# Editing a minibinder against an archaeal YbhB/YbcL protein

The target was an archaeal Raf kinase inhibitor-like protein of the YbhB/YbcL family. The site consisted mostly of loops, mixing prolines, methionines and aromatic rings with charged side chains.

Target sequence: MKLKSKDFEDNSNIPSEFTCDGRDVSPQLSWEDVPAETKSFALSVTDPDAPMGTWIHWLVHDIPKDIRTVEQGGLPEGAKQVENDFRMKEYGGPCPPSGTHRYIFTVYALDVEHLEGVNKRNFFDKVREHTLDKAVLKGLYKRK

The starting design, a helical minibinder of 94 residues: REEKIEKVIKRLAEYMKDFFPDASLEELEEALRELVENGDVTKEGFKRVMLEFAEKYDYPSNDPQFRAERDDMYEMLEFVVVKGKDADDWLYLR

Predicted starting complex, target first:
Amino acid sequence: MKLKSKDFEDNSNIPSEFTCDGRDVSPQLSWEDVPAETKSFALSVTDPDAPMGTWIHWLVHDIPKDIRTVEQGGLPEGAKQVENDFRMKEYGGPCPPSGTHRYIFTVYALDVEHLEGVNKRNFFDKVREHTLDKAVLKGLYKRK
Amino acid sequence: REEKIEKVIKRLAEYMKDFFPDASLEELEEALRELVENGDVTKEGFKRVMLEFAEKYDYPSNDPQFRAERDDMYEMLEFVVVKGKDADDWLYLR
């Protein structure tokens, strides 16, 4: 699998529009080279560089198997969001306290159509159990 | 009990320094010790300490991640000081 965005290149700066310094909306994402057995996708956005450890910005599952694109500020029909470390379900953009942080966008191709009983604490374990393949897109952000 | 409190104070001061890099660890730790010694380990008491440092060091205290991390830091402090638990165990509950 490959994960891309129209809004930034891998290992490049995330435009402020997608951060707490701008509109704080999710960037466009698209993926390709999907395993034939795929029944759904999950998506995560994490910051491994936050003060108290990995900060969860966005958790999504039950993305339909025919979806290959998520629009800016959008959620695919049928998808479900999980509460993140901002204590909300929606994407929360980069807002690093200091320095340049890495923002890891990951898409997972899953062998099940739905995940049940998903929360912030079990998301990665439940997703890992069903992952056929995954792809990563890394963005960087530093506040002025 | 005192050892657990001292551990969480030092750990929280290190987290706070990411927001306030020009603050010394000593002044951050002292503010937390004072909060504990005065019996003011409350959500409002901790928010007040964080706002005082944000004002002193010109940090944008309305940032969503600042507010969320502040609230998590308070929960860790309460977990240790009020509930008598170890800071190391808080991460499994987050």

Each mutant carried one edit to the baseline, meaning the best design so far. All structures and binding effects described here were computed, not measured.

## 1. A to L at position 68

The binder's A68, in helix 4, rested against target W55 and F86. With leucine there, affinity was predicted to fall sharply, so alanine stayed. The mutant could not be placed reliably on the target, perhaps because leucine needed more room than the two rings allowed.

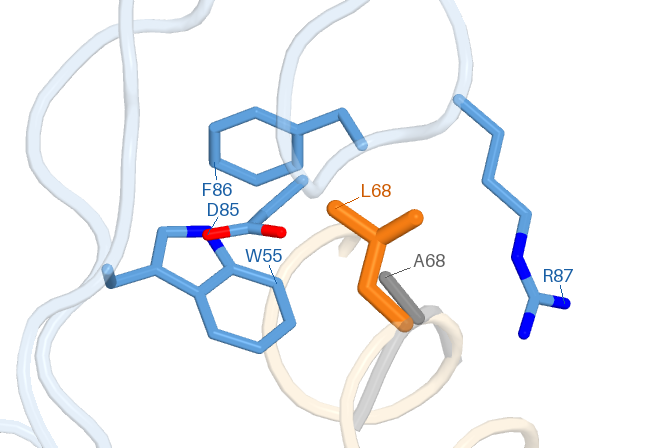
A to L at position 68, overlaid on the earlier pose, with the old side chain gray, the new one orange and target W55, D85, F86 and R87 blue. The close-ups each come from a single predicted structure, whose polar contacts are dashed; only those that persist from model to model count as bonds in the text.

## 2. P to K at position 64

Earlier in helix 4, P64 touched target C20, F86 and C95. After the edit to lysine, predicted affinity was higher, and this mutant became the baseline. Lysine gave up the cysteine contacts, kept F86 and formed a salt bridge with target D24. Its long chain probably suited the spot by laying carbon against the ring while carrying a positive charge to the acid.

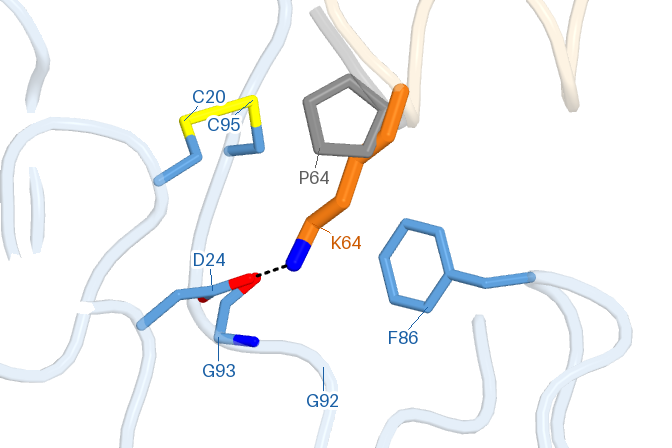
P to K at position 64, with target C20, D24, F86 and C95.

## 3. D to E at position 63

D63, in a binder loop, touched target C95 and formed a salt bridge with target R143. The glutamate mutant was expected to bind about equally well, and the baseline stood. The bridge survived, which probably mattered most, although the longer acid came near the target's negative D21 and binder K64 lost contact with target F86.

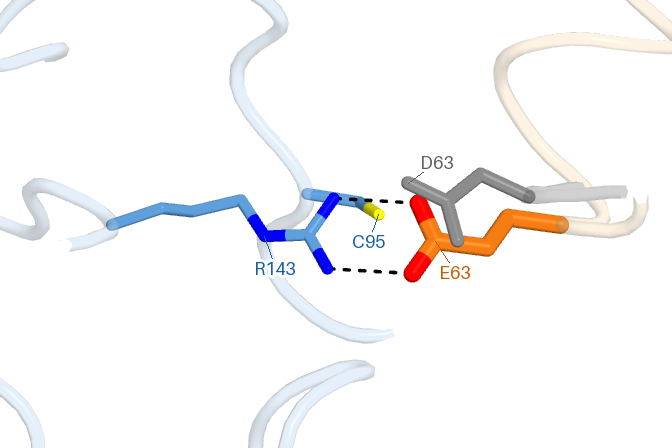
D to E at position 63, with target C95 and R143.

## 4. R to I at position 94

The binder's last residue, R94, paired with target D85 and hydrogen-bonded to the backbone of target T54. With isoleucine in its place, affinity was predicted to fall, so arginine remained. Isoleucine found no lasting contact, presumably because a short hydrocarbon side chain could replace neither polar interaction.

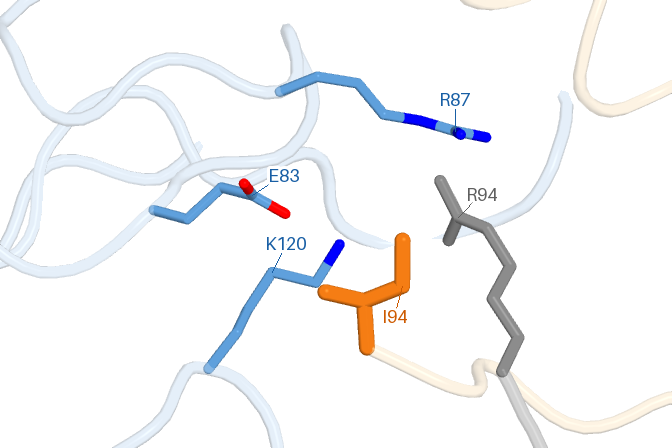
R to I at position 94, with the old binder overlaid on the new pose and target E83, R87 and K120 drawn.

## 5. D to T at position 63

Threonine next replaced the loop aspartate that met target C95 and R143. After this edit, computed affinity was lower, and D63 was retained. Threonine still touched C95 but made no salt bridge. Together with the tolerated glutamate, this suggested that negative charge mattered more here than exact length.

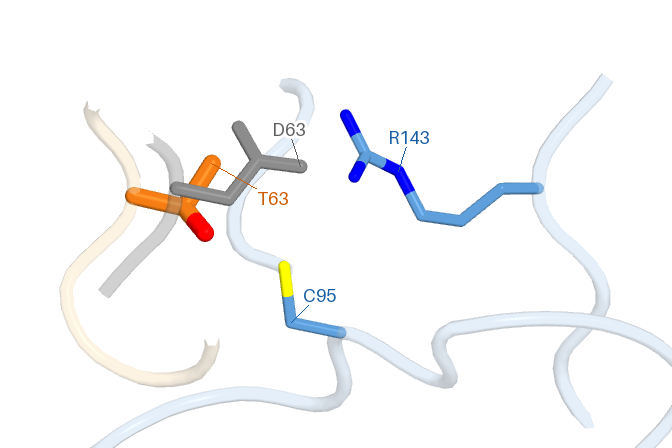
D to T at position 63, with target C95 and R143.

## 6. F to L at position 19

F19, in the binder's first helix, lay against target P97. The leucine mutant was expected to bind less well and was set aside. Leucine still reached P97, but binder W90 lost contact with target M52. Aromatic faces stack well on proline rings, so leucine may have offered poorer support.

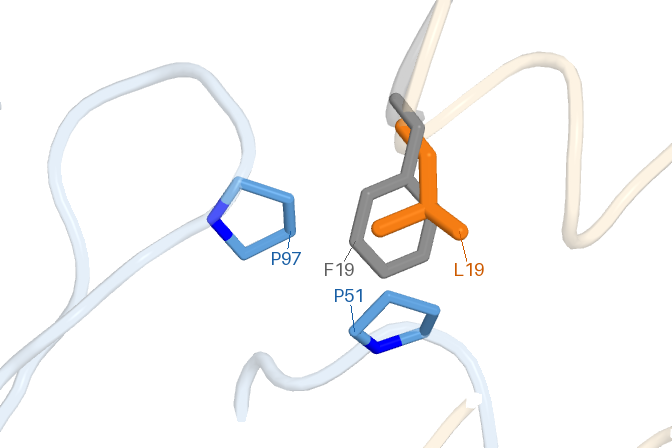
F to L at position 19, with target P51 and P97.

## 7. K to T at position 64

The baseline's K64 bridged to target D24 and leaned on target F86. With threonine there, affinity was predicted to drop steeply, so lysine stayed. Threonine only grazed F86 and lost the bridge, supporting the idea that this position benefited from both reach and positive charge.

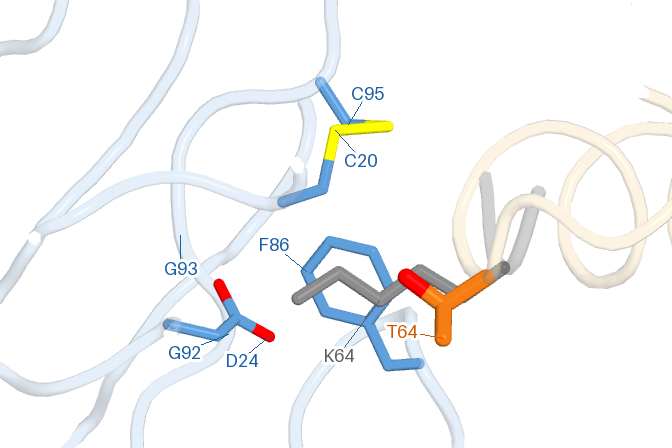
K to T at position 64, with target C20, D24, F86 and C95.

## 8. M to I at position 73

In binder helix 4, M73 nestled against target M52. After the edit to isoleucine, modelled affinity was lower, and methionine was kept. Isoleucine scarcely reached M52. Both side chains are hydrophobic, but the shorter, branched one probably could not span the gap.

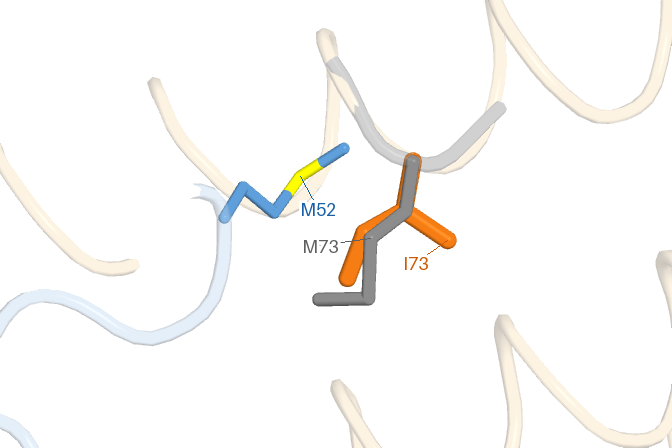
M to I at position 73, with target M52.

## 9. Y to K at position 15

Y15, in binder helix 1, covered target P51 and M52. The lysine mutant was expected to bind more weakly and was dropped. Lysine touched both residues and hydrogen-bonded to the P51 backbone, while binder E69 gained a hydrogen bond to the M52 backbone. These additions apparently did not make up for losing a broad ring over a nonpolar patch.

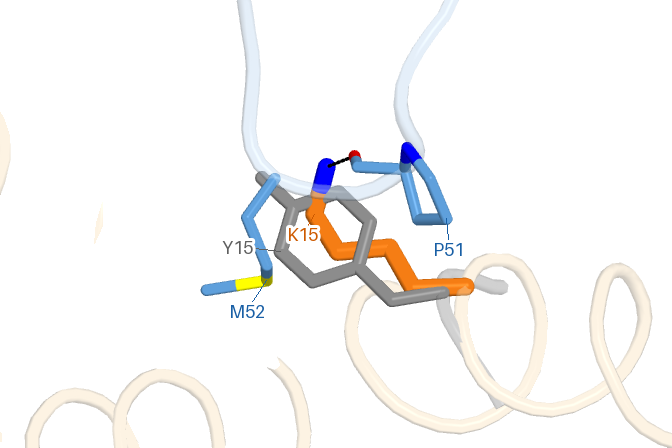
Y to K at position 15, with target P51 and M52.

## 10. E to I at position 69

E69, in binder helix 4, sat against target P51 and W55. With isoleucine there, affinity was predicted to rise greatly, and the new baseline carried both K64 and I69. Isoleucine touched the same partners, so the likely gain lay in chemistry. Pressing a charged glutamate against nonpolar rings costs it favorable contact with water, whereas isoleucine benefits from burial.

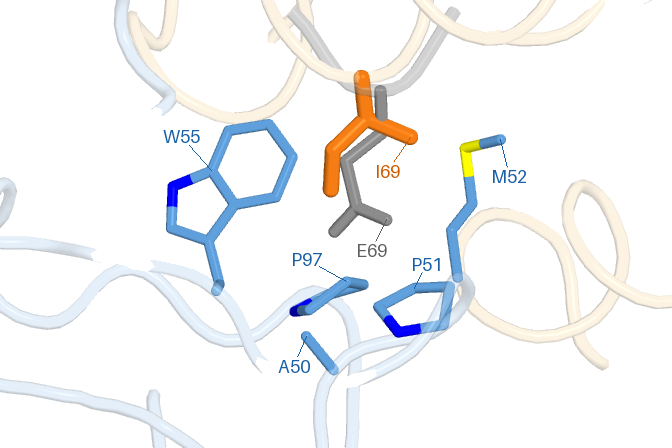
E to I at position 69, with target P51, M52, W55 and P97.

## 11. Q to Y at position 65

Q65, also in helix 4, fitted among target W55, F86 and C95. After the edit to tyrosine, predicted affinity was much lower, so glutamine remained. Tyrosine kept those partners and added target P97, while binder I69 gained target M52. The contacts did not explain the loss, though the rigid ring may have strained the fit.

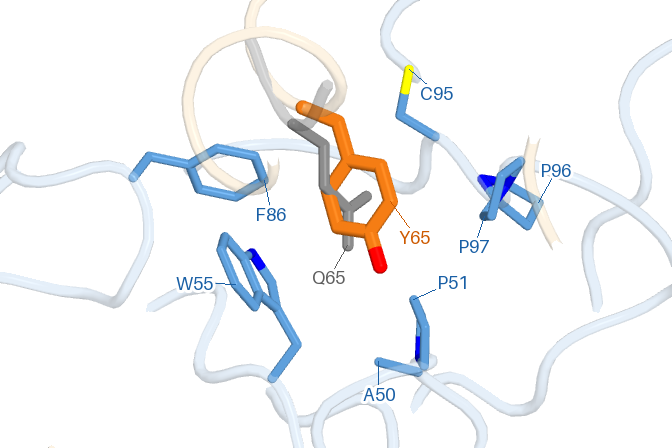
Q to Y at position 65, with target W55, F86, C95 and P97.

## 12. A to F at position 68

In this baseline, A68 touched target W55. The phenylalanine mutant was expected to bind far less well and was discarded. As with leucine earlier, no dependable bound arrangement emerged. Helix 4 probably passed too close to the target here to admit a bulky side chain.

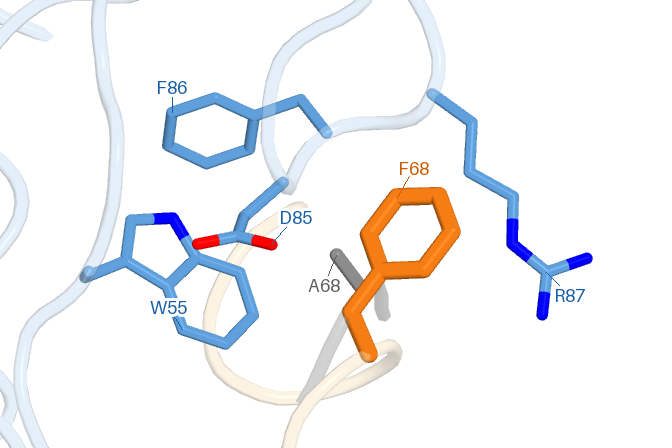
A to F at position 68, with target W55, D85, F86 and R87.

## 13. L to K at position 93

L93, in binder helix 5, only brushed target R121. With lysine there, affinity was predicted to hold roughly steady, and the baseline was unchanged. Lysine made similarly faint contact, suggesting that this position was too peripheral for the added charge to matter much.

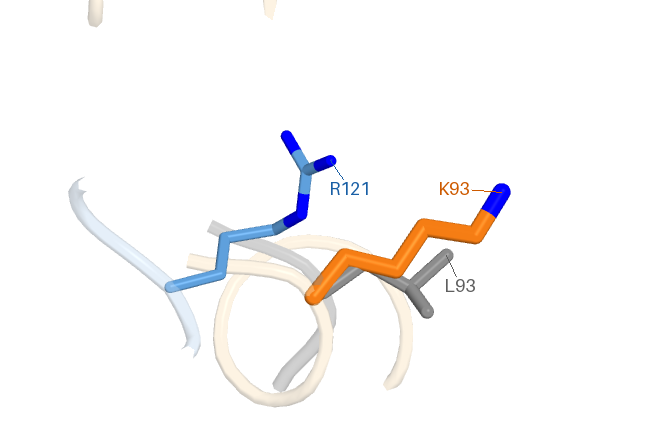
L to K at position 93, with target R121.

## 14. W to V at position 90

Also in helix 5, W90 pressed against target M52. After the edit to valine, computed affinity was far lower, and tryptophan stayed. Valine had no stable contact with the target. It was probably too small to help binder Y15, D72 and M73 surround the target's methionine.

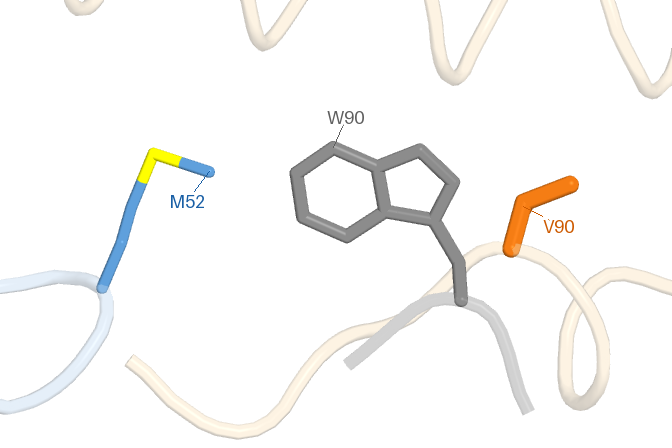
W to V at position 90, with target M52.

## 15. A to L at position 68

Leucine again replaced the alanine beside target W55, now in a binder carrying K64 and I69. This mutant was expected to bind much more weakly and was not kept. Leucine reached target W55, F86 and R87. Binder F19 also gained target P51, binder I69 touched target M52, and binder R94 hydrogen-bonded to that methionine's backbone. However, binder K64 lost its bridge to target D24, suggesting that making room for leucine shifted the interface.

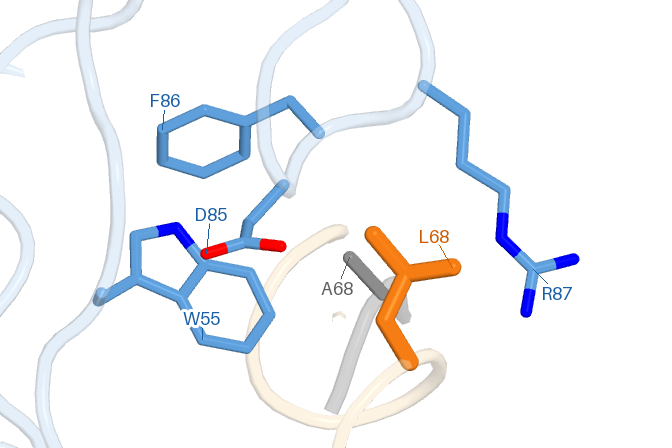
A to L at position 68, with target W55, D85, F86 and R87.

## 16. D to F at position 72

D72, in binder helix 4, touched target M52 and formed a salt bridge with target R87. With phenylalanine there, affinity was predicted to plunge, so aspartate remained. The ring met M52 and target W55, but the added nonpolar contact apparently could not replace the charge pair.

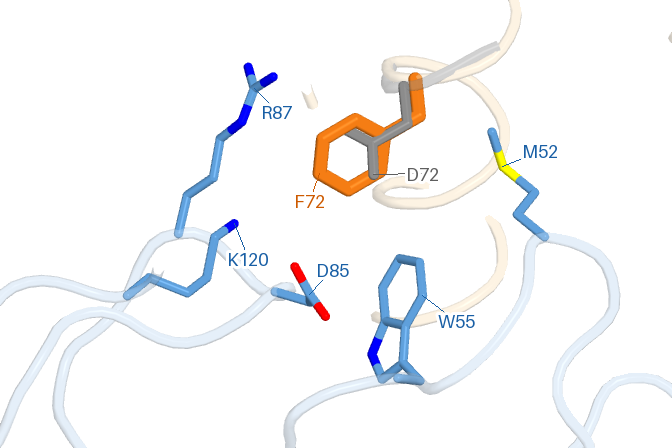
D to F at position 72, with target M52, W55 and R87.

## 17. Q to I at position 65

Isoleucine replaced the binder glutamine lying among target W55, F86 and C95. After this edit, modelled affinity was much lower, and Q65 was retained. All those contacts persisted and binder I69 gained target M52, leaving the loss unexplained. Since tyrosine also fared badly, glutamine's slim, flexible shape or its amide may have been important.

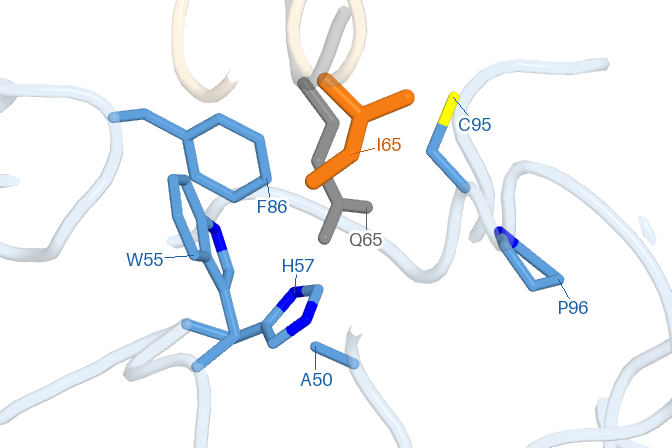
Q to I at position 65, with target W55, H57, F86 and C95.

## The final design and what the target wanted

The best design combined P to K at position 64 with E to I at position 69, and was predicted to bind far better than the start, in a confidently modelled complex.

Final sequence: REEKIEKVIKRLAEYMKDFFPDASLEELEEALRELVENGDVTKEGFKRVMLEFAEKYDYPSNDKQFRAIRDDMYEMLEFVVVKGKDADDWLYLR

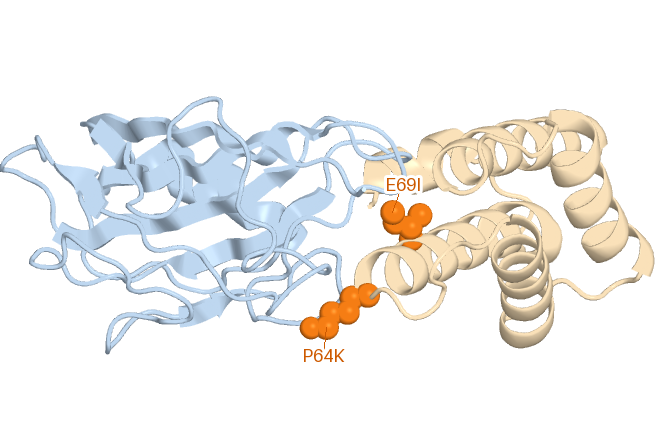
The final complex, with the target pale blue, the binder pale orange and binder K64 and I69 as orange spheres.

The predictions favored a closely fitted helix 4, with hydrophobic I69 against target P51 and W55, tiny A68 beside W55, and glutamine at position 65. They also preferred broad or long side chains over the target's nonpolar loops: binder Y15, M73 and W90 around target M52, and aromatic binder F19 on target P97.

Around that core, the predictions favored complementary charges: binder K64 with target D24, an acid at binder position 63 with target R143, binder D72 with target R87, and binder R94 with target D85. They argued against breaking those pairs, trimming the side chains around target M52, enlarging binder position 68, or putting a ring or early branch at binder position 65, even when doing so added contacts.